# Nanobody design against an IS110 family transposase from Rhodobacterales

Target sequence, possibly a single domain of the transposase: MQDTTGIDISKPVLDAFQLATGEHRQFPNDKPGCKALMRWIGKAPARVVFEPTGPCHRLLEQSLTRAGIAIVKVKPRYTNGH

Starting nanobody: QVQLQESGGGLVEAGGSLRLSCLGSGLDLSGKPMGWFRQAPGKEREFVASIFESLGLTNYADSVKGRFTISRDNAKNTVYLQMSSLKPEDTAVYYCAGPPYGNTNVWGQGTQVTVSS

This is the structural model for those sequences.
Amino acid sequence: MQDTTGIDISKPVLDAFQLATGEHRQFPNDKPGCKALMRWIGKAPARVVFEPTGPCHRLLEQSLTRAGIAIVKVKPRYTNGH
Amino acid sequence: QVQLQESGGGLVEAGGSLRLSCLGSGLDLSGKPMGWFRQAPGKEREFVASIFESLGLTNYADSVKGRFTISRDNAKNTVYLQMSSLKPEDTAVYYCAGPPYGNTNVWGQGTQVTVSS
């Protein structure tokens, strides 16, 4: 089973949830916070899912890409246009 | 005061169905991840299912895939676990866990599910 972490991204924080364990943790949305998040996710093969939020997701995306962690960006299906 | 309250457990024959409910009070569950866990006597608590509705994510333990469905009703502030094709090994106390305040999960008191052969 692929290990999936869903992340709710805001300007100050990253709220991460590991679907396989039900564990939740919050990290600062900065370089040290992203590093701590990746350590908490653990080693590959991990998959991270988040909704793109303008510039707020760029640091996280860069960090995940550099670590070779798969990224899935989702459209806001719960706010689907209307 | 944040509270989660499970309900819907009971005694059911193998092959039967039950729907568990997890009602939140003092805690707005909208858009937040929720999970179901279970603990059989003498065993460690194990993951059953989770939902991160705002991201459209669900996950299930391999042992329940295809038999259990997690869902939620935000208007009622409630998360459900629909269980079907129940087996004796599904017998356990079922707990829901909600989004943390202060980086710890909020847990309910549990509801007993007993599946007889």

Residues are numbered sequentially along each chain, not by an antibody scheme. All structures and outcomes here were predicted computationally, and none was tested in the laboratory.

The site comprised several target strands and a loop running from Leu19 to Thr21. In the binder's CDR2, Phe52, Leu55 and Leu57 covered a largely nonpolar patch around target Gly6, Phe17, Leu19, Val49 and Phe50, while binder Ser50 and Asn59 hydrogen-bonded to the backbone of target Leu19. CDR1 Pro33 lay against target Phe17, framework Phe37 and Phe47 met the loop and adjoining Gly22, and CDR3 reached target His24 and Gln26.

1. Mutating binder leucine 57 to methionine gave a predicted loss. This CDR2 leucine had rested against target Leu19 and Val49, and with methionine the nanobody could not be placed reliably. Both side chains are nonpolar, so leucine's branched shape may have mattered. The starting sequence remained the working design.

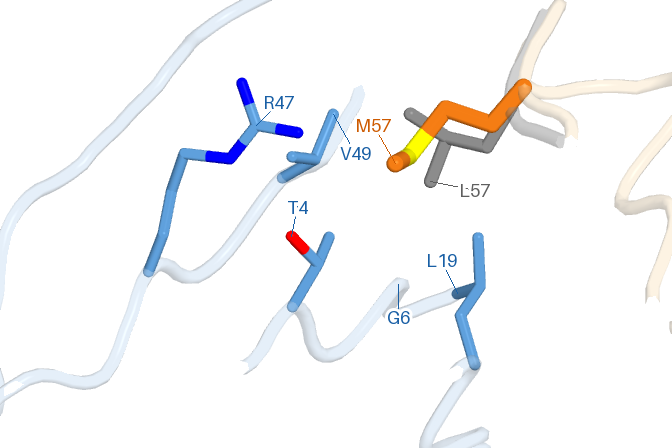
Leucine 57 to methionine, overlaid on the earlier pose near target Leu19 and Val49, with the old side chain gray, the new one orange and target residues blue. These views use one predicted model apiece and draw its polar contacts as dashes; the description keeps to bonds found in a majority of the models.

2. Leucine 55 to isoleucine, also in CDR2, ranked lower. Leu55 had contacted target Gly6 and Phe50, whereas the variant's placement was uncertain. Glycine leaves a strand's backbone exposed, and isoleucine, which branches closer to its own main chain, may have fitted that surface less well.

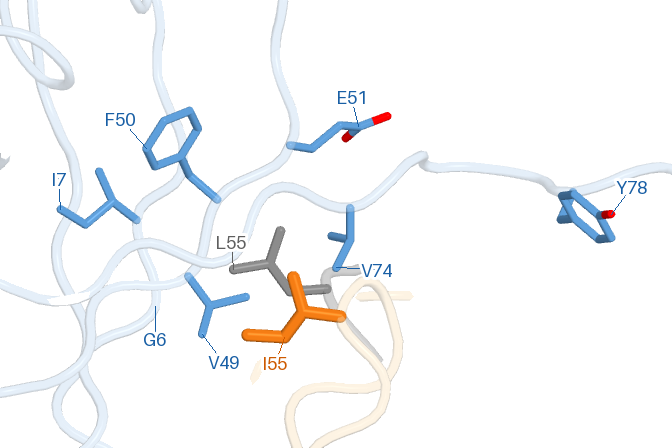
Leucine 55 to isoleucine beside target Gly6, Val49 and Phe50.

3. Changing phenylalanine 52 to isoleucine made the nanobody less likely to bind, by the model. The CDR2 ring had spanned target Gly6, Asp8 and Phe17, and no dependable pose emerged without it. A smaller aliphatic group probably could not replace that broad, flat face.

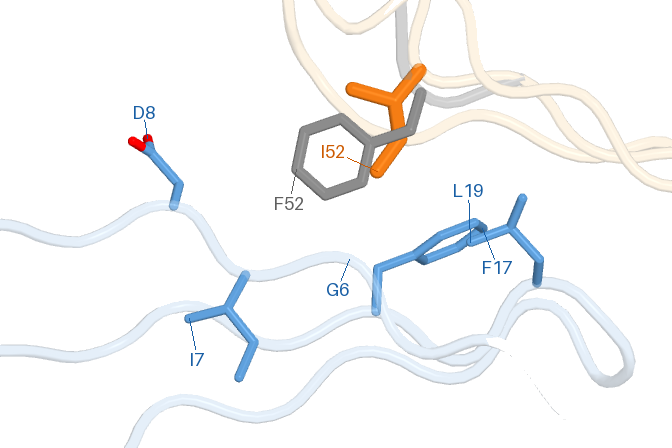
Phenylalanine 52 to isoleucine, overlaid on the earlier pose near target Gly6, Asp8 and Phe17.

4. Leucine 55 to phenylalanine, glycine 56 to alanine and proline 100 to alanine together came out behind in the prediction. Binder Leu55 had covered target Gly6 and Phe50, CDR3 Pro100 had touched target His24, and binder Gly56 had no steady partner. The new complex was too uncertain to interpret, and no single mutation could be blamed.

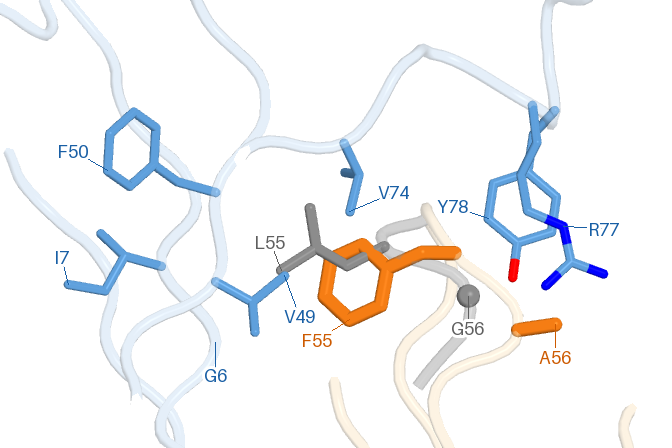
Leucine 55 to phenylalanine and glycine 56 to alanine, overlaid on the earlier pose near target Gly6, Phe50 and Val74.

5. Pairing leucine 55 to serine with leucine 57 to arginine was computed to be unfavorable. The leucines had covered target Gly6, Phe50, Leu19 and Val49, and the variant found no clear orientation. A small polar group and a charged one were plausibly poor partners for this hydrophobic patch.

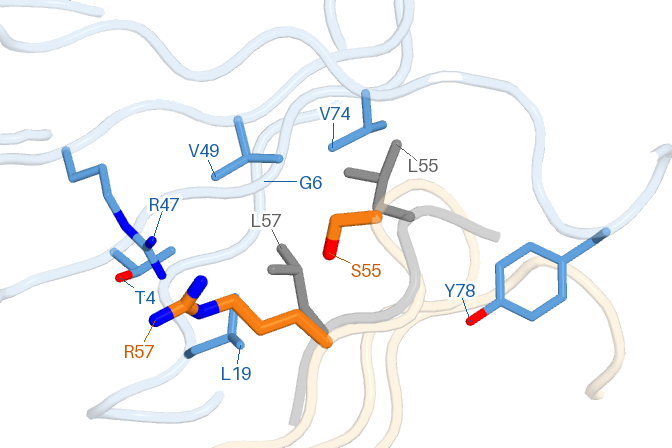
Leucine 55 to serine and leucine 57 to arginine, overlaid on the earlier pose near target Gly6, Leu19 and Val49.

6. A design with proline 33 to glycine, serine 50 to aspartate and leucine 57 to tyrosine ranked lower. The original residues had touched target Phe17, Leu19 and Val49, with the serine also bonding to the Leu19 backbone. No reliable pose remained. A looser CDR1, a buried charge or the larger ring could each have contributed.

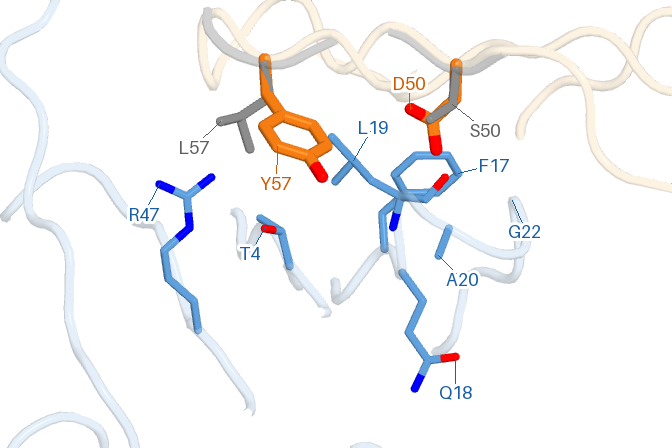
Leucine 57 to tyrosine and serine 50 to aspartate, overlaid on the earlier pose near target Thr4, Phe17 and Leu19.

7. Tyrosine 101 to arginine, in CDR3, brought a predicted gain. Neither side chain held a steady contact with the target, although binder Leu57 now also reached target Thr4. The contacts offered no direct explanation for the result. This became the working design, carrying Arg101 forward.

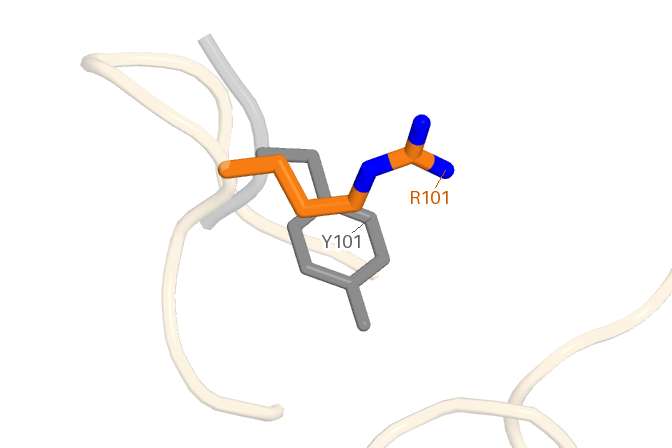
Tyrosine 101 to arginine, with no target residue close enough to be drawn.

8. Leucine 29 to isoleucine, serine 54 to arginine and proline 100 to leucine together came out ahead in the prediction. CDR2 Ser54 had only grazed target Arg77, whereas the arginine formed salt bridges with target Asp8 and Glu51. Its long, positively charged side chain suited this acidic pair and was the likeliest source of the gain, though it was never tested alone. Binder position 29 had no steady contact before or after. In CDR3, Leu100 gave up the contact with target His24, which binder Pro99 took over. Binder Asn103 gained packing against target Gln26, and framework Phe37 lost target Thr21. All three mutations entered the working design.

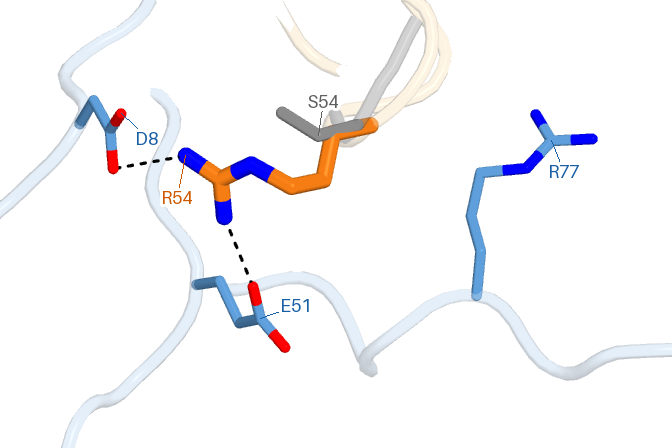
Serine 54 to arginine with target Asp8, Glu51 and Arg77.

9. Combining asparagine 103 to arginine with asparagine 105 to isoleucine produced a predicted loss. CDR3 Asn103 had hydrogen-bonded to target His24 through its own backbone and also to the backbone of target Gln26, but the arginine kept no steady contact. Binder Ile105 packed against target His24, replacing the asparagine's hydrogen bond. Losing the interactions at position 103 may have been the main cost.

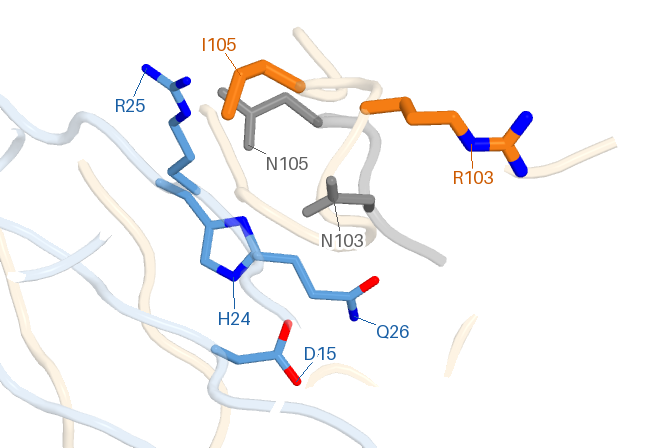
Asparagine 103 to arginine and asparagine 105 to isoleucine near target His24, Arg25 and Gln26.

10. With methionine 34 to isoleucine and asparagine 105 to methionine, the nanobody was more likely to bind, by the model. CDR1 position 34 only brushed target Phe17 in either form. Binder Met105 traded the hydrogen bond to target His24 for glancing contact with target Gly22 and His24. These contacts did not account for the gain, but suggested that the bond was dispensable. Both mutations were kept in the working design.

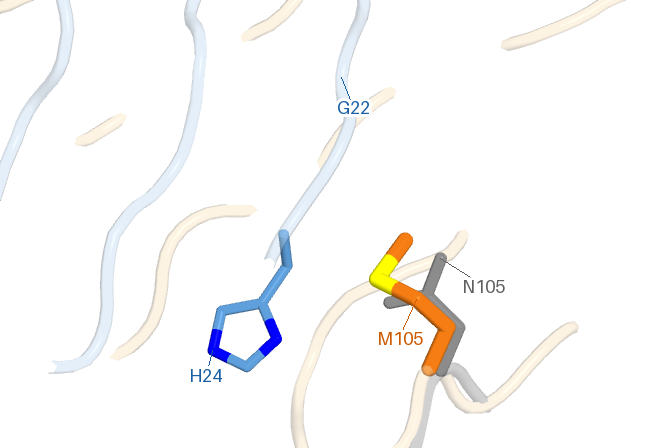
Asparagine 105 to methionine beside target Gly22 and His24.

11. Leucine 55 to lysine ranked far lower. In the working design, this leucine sat against target Gly6, Val49 and Phe50, and with lysine the model could not settle on a complex. Burying a charge on that nonpolar surface was probably costly.

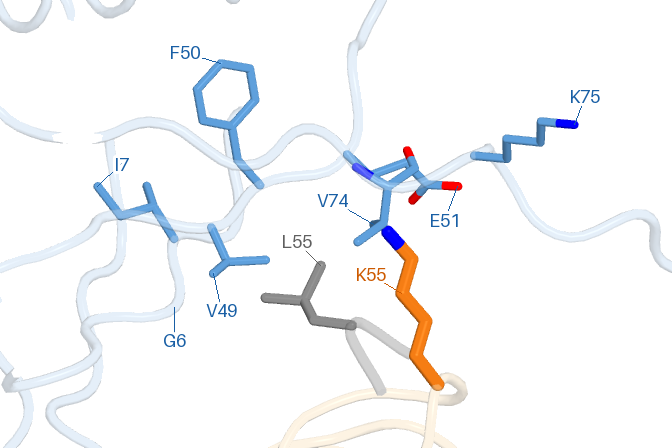
Leucine 55 to lysine, overlaid on the earlier pose near target Gly6, Val49 and Phe50.

12. Glycine 31 to arginine, serine 50 to aspartate and proline 99 to serine caused a large predicted loss. Binder Asp50 lay against target Phe17 and Leu19 but lacked serine's hydrogen bond to the Leu19 backbone. A charged aspartate cannot donate such a bond, which may explain part of the result. In addition, CDR1 Arg31 lost a faint contact with target Asp8, and CDR3 Ser99 lost target Phe17 while adding a hydrogen bond to target His24.

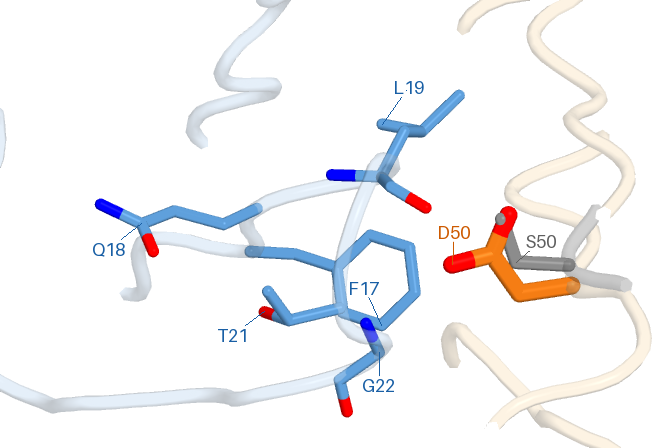
Serine 50 to aspartate among target Phe17, Gln18 and Leu19.

13. Leucine 57 to glutamate with threonine 58 to isoleucine came out behind in the prediction. Binder Glu57 kept the contacts with target Thr4, Leu19 and Val49 and added a salt bridge to target Arg47, while the neighboring position 58 still only skimmed target Leu19. However, binder Asn59 lost its hydrogen bond to the Leu19 backbone. That loss, or a charge beside nonpolar residues, may have outweighed the salt bridge.

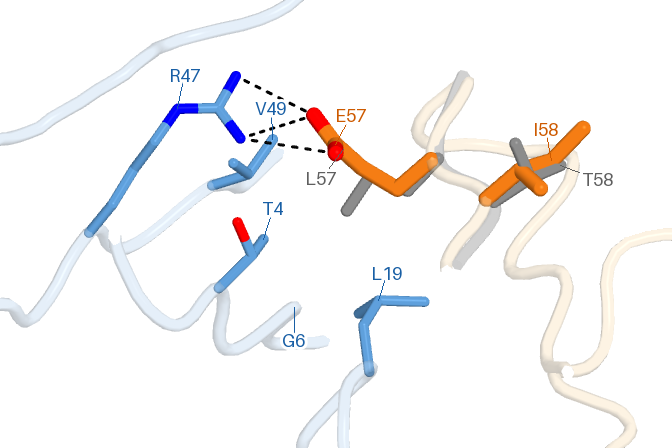
Leucine 57 to glutamate and threonine 58 to isoleucine with target Thr4, Leu19, Arg47 and Val49.

14. The pair leucine 55 to glycine and methionine 105 to threonine was computed to be strongly unfavorable. No trustworthy pose was found. Glycine removed the whole side chain that had covered target Gly6, Val49 and Phe50, a likelier cause than the change at binder position 105, which had made only marginal contact with target Gly22 and His24.

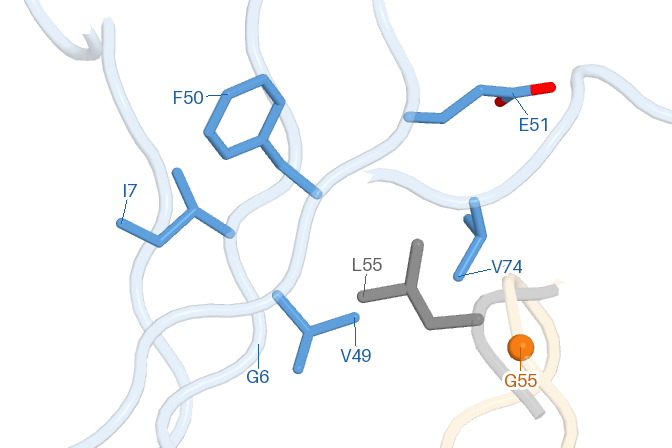
Leucine 55 to glycine, overlaid on the earlier pose near target Gly6, Val49 and Phe50.

15. Serine 50 to isoleucine left the nanobody far less likely to bind, by the model. The serine had fitted against target Phe17 and bonded to the backbone of target Leu19, and the variant had no well-defined placement. Isoleucine is bulkier and lacks a hydroxyl, so this position apparently needed small size, a hydrogen bond or both, despite its hydrophobic neighbors.

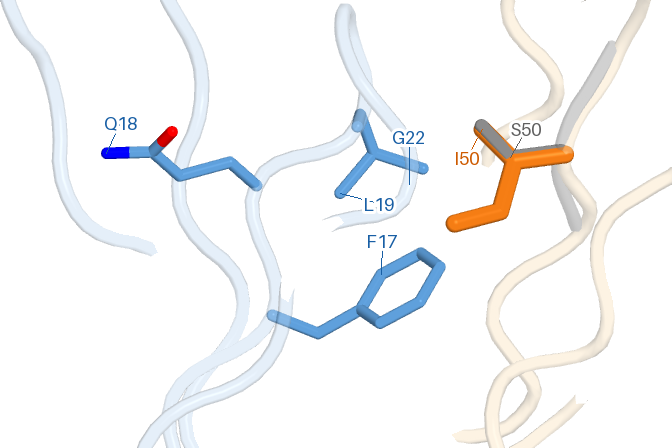
Serine 50 to isoleucine, overlaid on the earlier pose near target Phe17 and Leu19.

16. A design carrying serine 30 to asparagine, serine 50 to aspartate and leucine 55 to phenylalanine fell far behind in the prediction. It could not be positioned with confidence. CDR1 Ser30 had no steady contact, so suspicion fell on the two CDR2 mutations, which replaced the residues engaging target Phe17 and Leu19 and target Gly6, Val49 and Phe50.

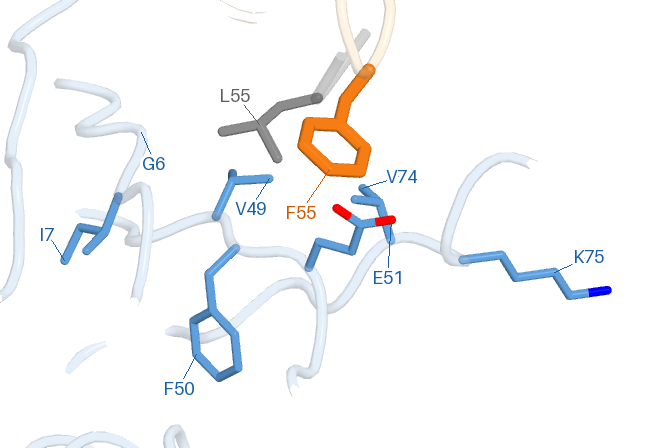
Leucine 55 to phenylalanine, overlaid on the earlier pose near target Gly6, Val49 and Phe50.

17. Leucine 55 to phenylalanine with asparagine 103 to aspartate ranked lower. The ring retained target Gly6, Val49 and Phe50 and also reached target Ile7 and Val74. Binder Asp103 still lay against target Gln26, and binder Ser50 added packing with target Leu19. The broader contact did not explain the loss, which could have come from a strained fit of the ring or from the new charge.

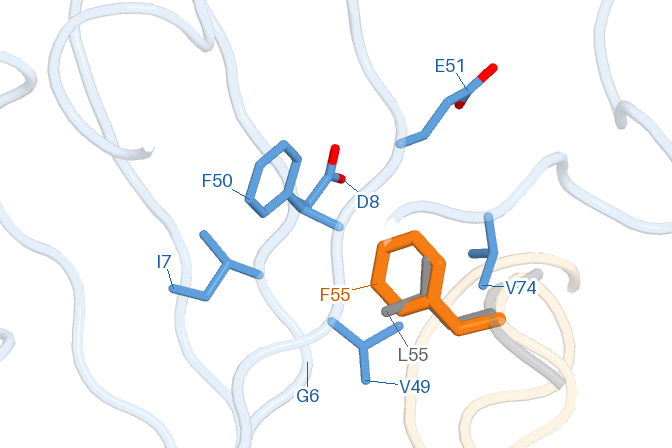
Leucine 55 to phenylalanine with target Gly6, Ile7, Val49, Phe50 and Val74.

The best overall was design 10: QVQLQESGGGLVEAGGSLRLSCLGSGLDISGKPIGWFRQAPGKEREFVASIFERLGLTNYADSVKGRFTISRDNAKNTVYLQMSSLKPEDTAVYYCAGPLRGNTMVWGQGTQVTVSS

It carried Ile29, Ile34, Arg54, Leu100, Arg101 and Met105 and ranked far higher than the start, with moderate confidence in its predicted interface.

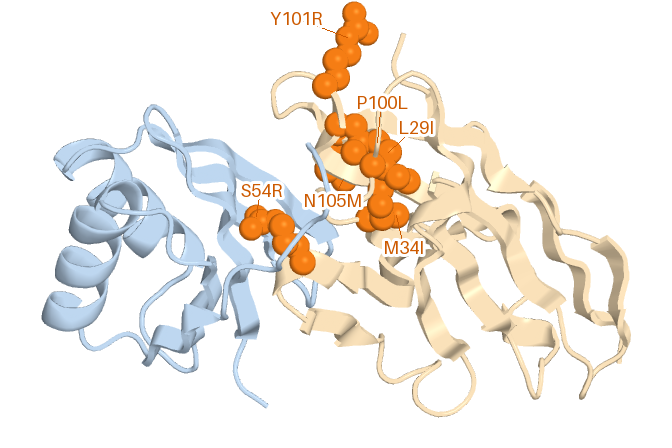
The final complex, with the target pale blue, the binder pale orange and side chains that differ from the start as orange spheres.

For this target, the predictions favored a hydrophobic CDR2 with specific shapes: an aromatic ring at binder position 52 over target Gly6 and Phe17, and leucines at 55 and 57 over target Leu19, Val49 and Phe50. Beside these, they favored a small serine at binder position 50, which joined Asn59 in bonding to the backbone of target Leu19, and probably an arginine at 54 facing target Asp8 and Glu51. Binder Pro33, Phe37, Phe47, Pro99 and Asn103 completed the interface, although none was tested alone.

The predicted gains came from mutating peripheral positions, while every design that altered binder position 50, 52, 55 or 57 ranked lower. The predictions argued against bulk or charge at 50, removal of the ring at 52, and charged, smaller or reshaped replacements for the two leucines, even when these added contacts.